# Fitting a helix and a strand to an iron-sulfur cluster biosynthesis protein

An exposed strand edge offers backbone hydrogen bonds, which demand precise alignment. A hydrophobic groove beside it offers greasy surface, which demands complementary shape. This iron-sulfur cluster biosynthesis protein from Actinomycetes presents both, and an 85-residue minibinder has to fit them at once. All structures and binding effects here are computational calls from a model of the interface, not measurements.

Target sequence: MLEVTPMAAEVINELTSQSAATDDGVGLRFALAVEQNSQAALELSLSEPVDGDEVVAAPAGAKVIMEPAAAQYLEDKVLDVREDSEGNPAFAIGRQDQPN

Starting binder: SNAEALDKFYEKRFFLMLKFMWKMLKKGVDPKFRVVIDIKNRSATLEITTIPWPGAEVNEKDVEKLKEEMQKGVDELVEEWRKAQ

Folding the sequences together gives this model.
């Protein structure tokens, strides 16, 4: 299951609180579709979940919403926040540590 | 390898989309990003939809500049993907 760090959760909560969509169910939504002819699409938006989505509830009420294919891709990932080269906060995706 | 290059493109694509999500929200718009890749041709199309917040004073030139910057970022990722093969 995707892990969301506390820092990333705070940023996601801030993002969703600024959105025009003010419903309690709004989160950062990932969707992944494999289309015909070797095409694949990744969508990122702020929205409510749809039927079949996986929802990760993070601290402070932050939500990450994943369509099933996106959830499978993100299963072994960690969503974190780091500084970019300009010193601004930016999301990062890394792999979860494996227990030995 | 081709699989490693595609995986790296996917990871950098996630980073880029999240980076620009933040930047767009600071301009008073809700973005929706869609990156469609063609694995066979090693190409990508970026689609951006923005919806201004109700009552927000949105500078359209700033938003268009962000769209151009994000497009440039996607183009650079595609170039790296093609060179890695």
């Amino acid at each position: 299951m995707l892990e969301v760090t506390p820092m990333a959760a705070e940023v996601i909560n801030e993002l969703t609180s600024q959105s025009a969509a003010t419903d309690d169910g709004v989160g950062l939504r990932f969707a992944l579709a494999v289309e015909q002819n070797s095409q694949a699409a990744l969508e990122l938006s702020l929205s409510e979940p749809v039927d079949g989505d996986e929802v990760v509830a993070a601290p402070a009420g932050a939500k990450v919403i994943m369509e099933p294919a996106a959830a499978q891709y993100l299963e072994d990932k960690v969503l974190d926040v780091r500084e970019d080269s300009e010193g601004n906060p930016a999301f990062a995706i890394g792999r979860q540590d494996q227990p030995n | 390898s081709n699989a490693e290059a595609l995986d790296k493109f996917y990871e950098k694509r996630f980073f880029l989309m999240l980076k620009f999500m933040w930047k767009m929200l600071k301009k008073g718009v809700d973005p929706k990003f869609r990156v469609v890749i063609d694995i066979k041709n090693r190409s990508a199309t970026l689609e951006i939809t923005t919806i201004p917040w109700p009552g927000a004073e949105v500078n359209e030139k700033d938003v268009e500049k962000l769209k151009e910057e994000m497009q440039k970022g996607v183009d650079e990722l595609v170039e790296e993907w093609r060179k890695a093969q």

The binder's first helix lies in the groove, while its first strand pairs with target residues A40, L42 and L44. Each step mutates the current lead, initially the starting binder, and is compared with it.

## The helix over the groove

Step 1, F14R+F15V+M21E, likely loses heavily on binding against the current lead. The original side chains cover hydrophobic target residues, including F30, F91 and L44. The variant cannot be placed reliably, so its contacts are unknown. Burying two charges is a plausible cost, but no single mutation can be blamed.

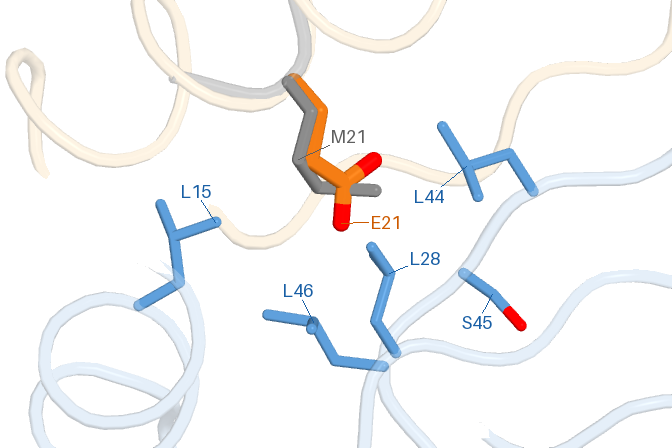
M21E, with the variant overlaid on the earlier pose, shows the old side chain in gray, the new in orange, and target residues including L44, S45 and L46 in blue. Here and below, any dashes link polar atoms that lie close in one sampled model; the description keeps to bonds found in a majority of the models.

With M21Y alone, step 2 is predicted to end up binding far worse. Methionine rests against target L44, S45 and L46, whereas tyrosine yields no trustworthy pose. The spot may need a flexible, nonpolar chain, which neither tyrosine nor glutamate supplies.

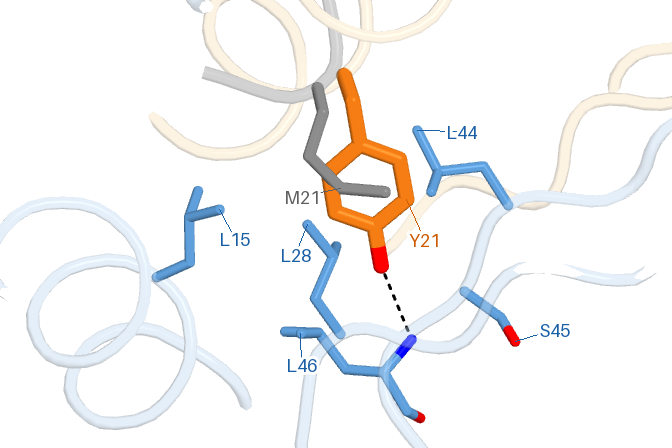
M21Y beside target L44, S45 and L46.

## The strand edge and the helix beside it

Step 3 is R34W, and the computed verdict is destabilizing for binding. Arginine forms salt bridges with target E35 and E43. Tryptophan touches target A33, A41 and E43 but cannot pair charges. Either the lost charge or the bulky ring could be responsible.

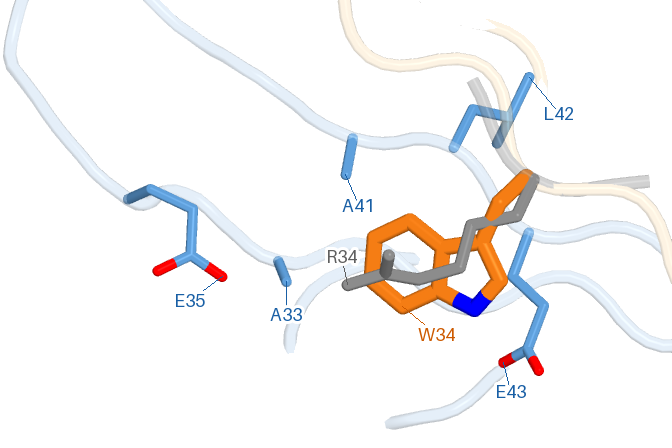
R34W among target A33, E35, A41 and E43.

With Y10L+M17I in step 4, the binder's hold is expected to tighten. Tyrosine only grazes target Y73, while leucine settles against both Y73 and L42, and binder D7 gains polar bonds to target Y73 and K77. Isoleucine at 17 makes less contact than methionine, so the gain may arise around position 10, though neither mutation is tested alone. Both carry forward.

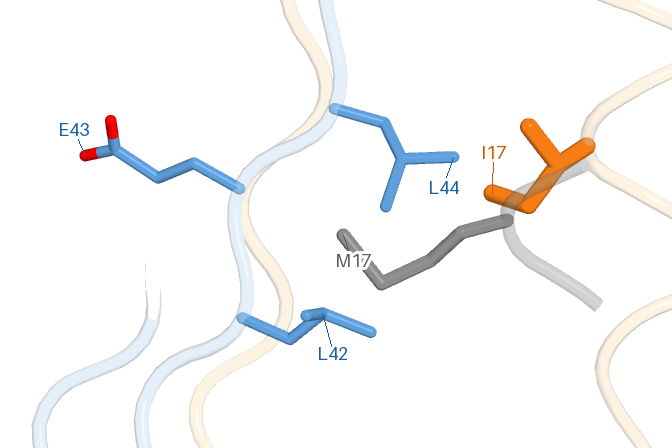
M17I beside target L42, E43 and L44.

Against this new lead, step 5's V36I+I37V likely ties on binding. Isoleucine at 36 reaches target Q39, and position 37 keeps its backbone hydrogen bond to target A40. Both residue types suit strands, which may explain the tolerance. Ties leave the current lead in place.

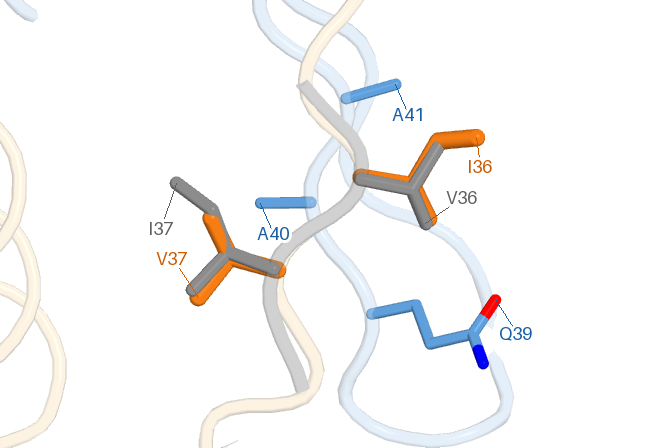
V36I and I37V along target Q39, A40 and A41.

## The hydrophobic middle of the helix

As for F14L+W22N+K32H in step 6, the modelled binder binds about as well as before. Leucine at 14 keeps target F91 and I93 but releases F30 and L44. Asparagine at 22 only brushes the target helix that tryptophan leans on, and histidine at 32 replaces a salt bridge to target E43 with a hydrogen bond. These thinner contacts do not explain the tie.

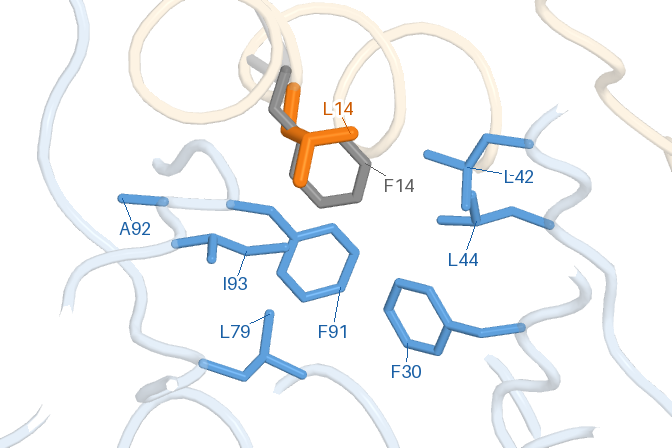
F14L among target F30, L44, F91 and I93.

Step 7 brings L18F+F33Y+V35A, computed to be destabilizing for binding. Phenylalanine at 18 shifts from leucine's contacts around target V11 and L15 toward L28, F30, L44 and L79, while binder F14 loses target L44 and F91. The strand's backbone bonds survive. The two rings may compete for space, or alanine may support the strand less well.

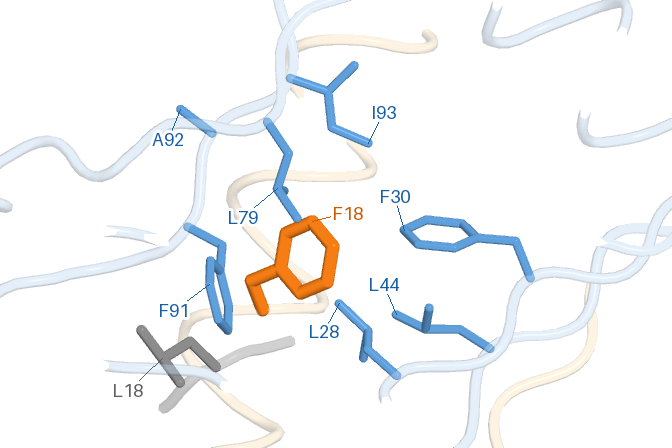
L18F among target L28, F30, L44, L79 and F91.

Given F15A+I17M+V36L in step 8, the predicted hold tightens. The restored methionine spans target L42, E43 and L44, where isoleucine only skims L44. Leucine at 36 meets target A41, alanine at 15 gives up target A90, and binder E11 gains a salt bridge to target K77. Methionine's reach plausibly helps, but the credit belongs to the set, and all three carry forward.

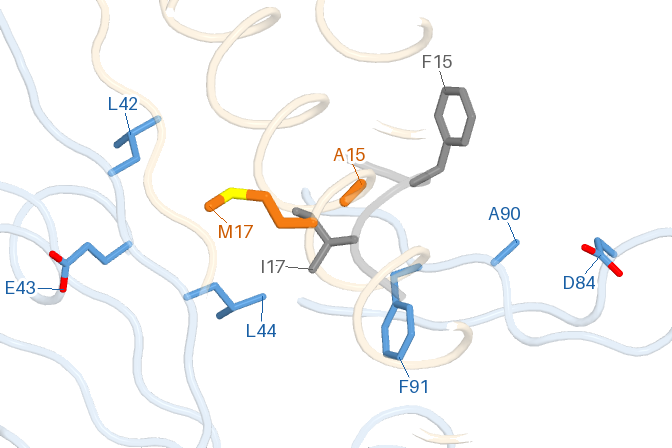
I17M and F15A with target L42, E43, L44, A90 and F91.

## The paired strands

Against the current lead, step 9's F33N+R34L+I39K likely loses on binding. The backbone bond to target L44 passes from binder position 33 to 34, and binder L36 now bonds to target L42. Lysine at 39 loses isoleucine's backbone bond to target S38. The strand appears to slip by one residue into a less favorable alignment.

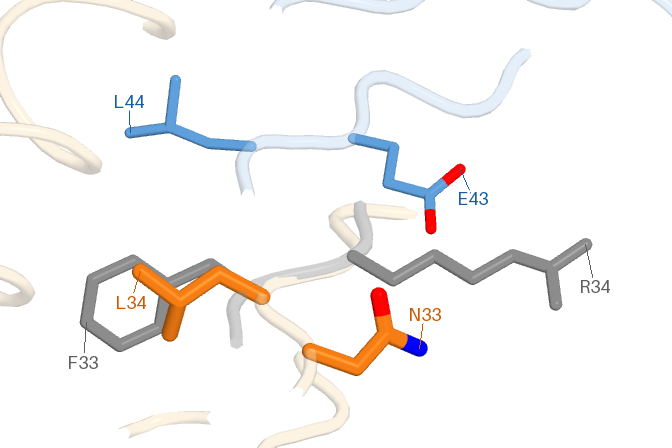
R34L and F33N near target E43 and L44, with the earlier binder overlaid on the new pose.

With L10V+K32R, step 10 is expected to bind about as well as before. Valine retains leucine's contacts with target L42 and Y73, and arginine lies against target S45 just as lysine does. Similar chemistry seems to do the same job.

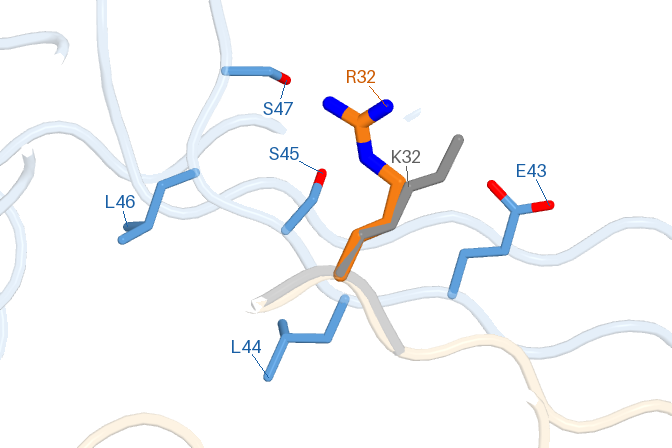
K32R beside target E43, S45 and S47.

## The groove and its rim

Step 11 is F14I, and the computed verdict is stabilizing for binding. Isoleucine keeps target F30, L42 and I93 while dropping Y73. Elsewhere, binder D7 loses its hydrogen bonds to target Y73, and binder K32 regains a salt bridge with target E43. A compact hydrophobic side chain may let the binder sit better along the strand. F14I carries forward.

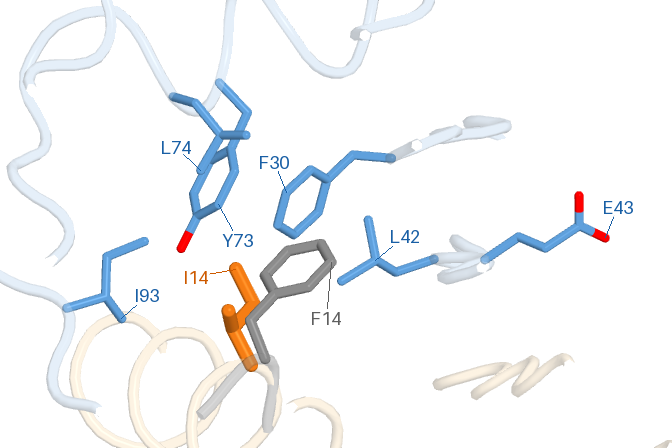
F14I among target F30, L42, Y73 and I93.

With L10S+R34N in step 12, the binder's grip is predicted to hold. The smaller polar residues scarcely reach target Y73 and A41, their predecessors' partners, and binder K32 loses its salt bridge. R34 forms no salt bridge in the current lead, which may be why it is easier to replace here than in step 3.

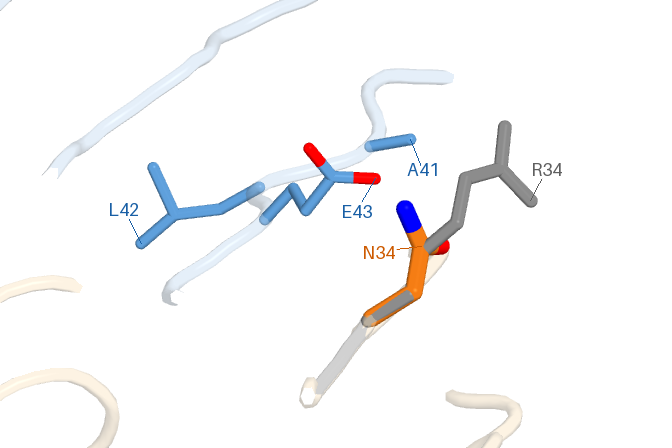
R34N beside target A41, L42 and E43.

Step 13, K40Q+W53Y, likely ties with the current lead. Binder position 40 stays at the fringe of target S38, and tyrosine at 53 keeps target Q18 but loses A20. Binder D30 also lets go of target S19 and A20, suggesting that these loop contacts contribute little.

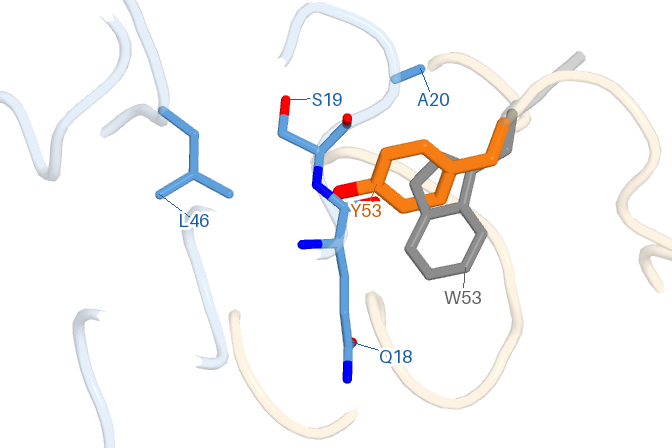
W53Y near target Q18, S19 and A20.

## The helix's inward face

As for I14W+F33L in step 14, the binder ends up with worse predicted binding. Tryptophan adds target E43 and L44 to isoleucine's partners, and position 33 keeps its backbone bond. Touching more need not mean fitting better: the large ring may crowd the groove, although F33L could share the cost.

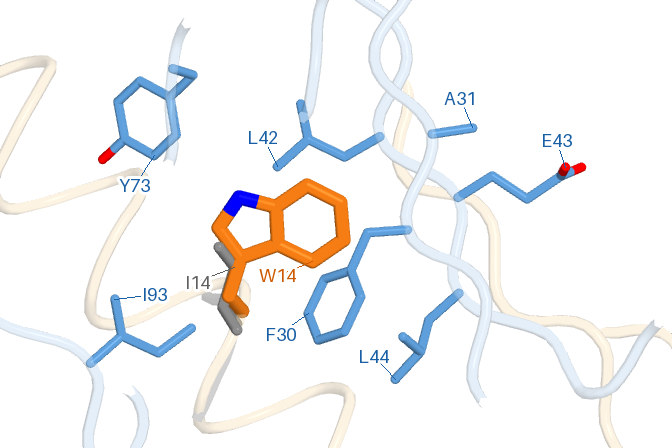
I14W among target F30, L42, E43, L44 and I93.

Step 15 brings L18A+P31V, computed to be strongly destabilizing for binding. Leucine nestles among target L28, L44, L79 and F91, of which alanine reaches only F91. Position 31 has little target contact either way. An emptied pocket is the likeliest cause, though replacing proline could also alter the strand.

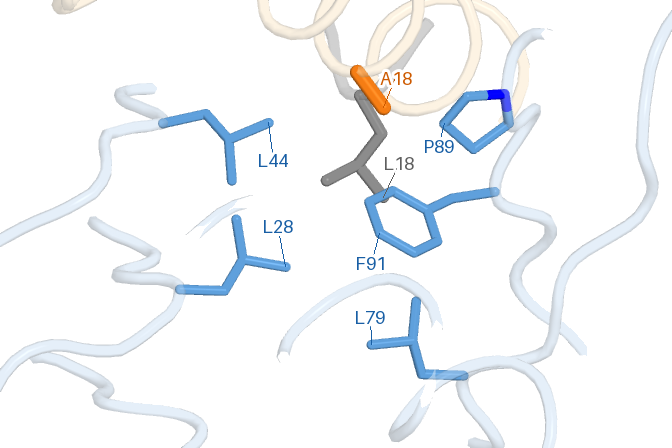
L18A among target L28, L44, L79 and F91.

Given E11L+W22K+K40D in step 16, the hold is expected to loosen. Leucine at 11 still touches target K77 but forfeits the salt bridge. Tryptophan at 22 covers target V11, E14, L15 and P89, while lysine keeps only L15. Aspartate's new hydrogen bond to target S38 apparently cannot compensate.

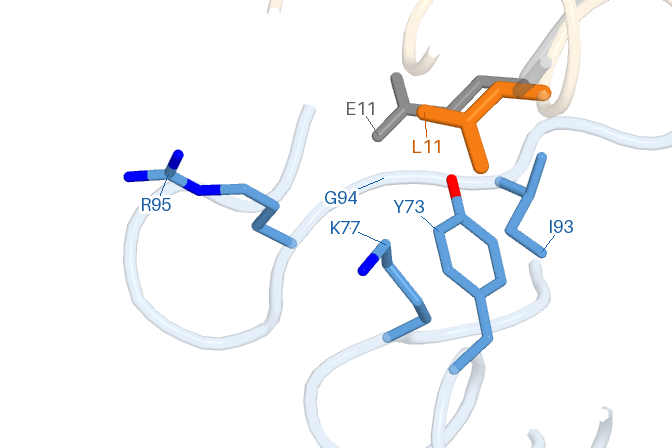
E11L beside target Y73, K77 and I93.

## The whole interface

The best design comes from step 11 and is predicted to bind far better than the start. Its net mutations are Y10L+F14I+F15A+V36L, with methionine back at position 17.

Final binder: SNAEALDKFLEKRIALMLKFMWKMLKKGVDPKFRVLIDIKNRSATLEITTIPWPGAEVNEKDVEKLKEEMQKGVDELVEEWRKAQ

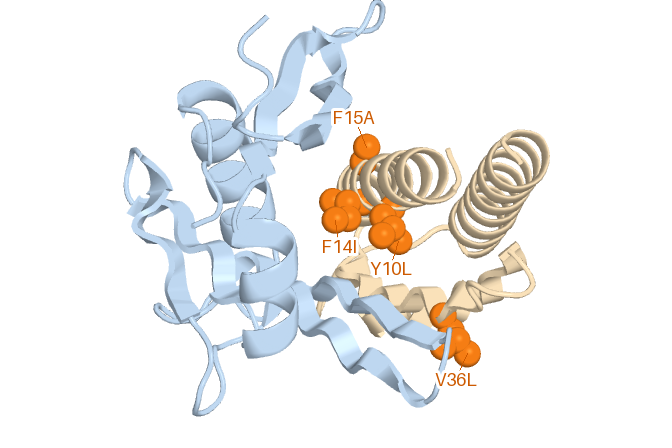
The final complex, with the target in pale blue, the binder in pale orange, and side chains that differ from the start as orange spheres.

The predictions favor a binder helix that fills the groove with medium-sized nonpolar side chains: isoleucine at 14, leucine at 18, and methionine at 17 and 21. Single mutations support the choices at 14 and 21, while the others rest on combined changes. Binder E11 offers a charge partner for target K77, and binder W22 covers the target helix, though one variant without that tryptophan ties.

They also favor a strand that stays aligned, with binder positions 33, 35, 37 and 39 bonding through the backbone to target L44, L42, A40 and S38. Binder positions 10, 32 and 53 appear more forgiving.

The clearest things to avoid are tyrosine at 21 and tryptophan at 34. The combined mutations also argue against charges at 14 or 21, tryptophan at 14, either alanine or phenylalanine at 18, and changes that shift the strand pairing.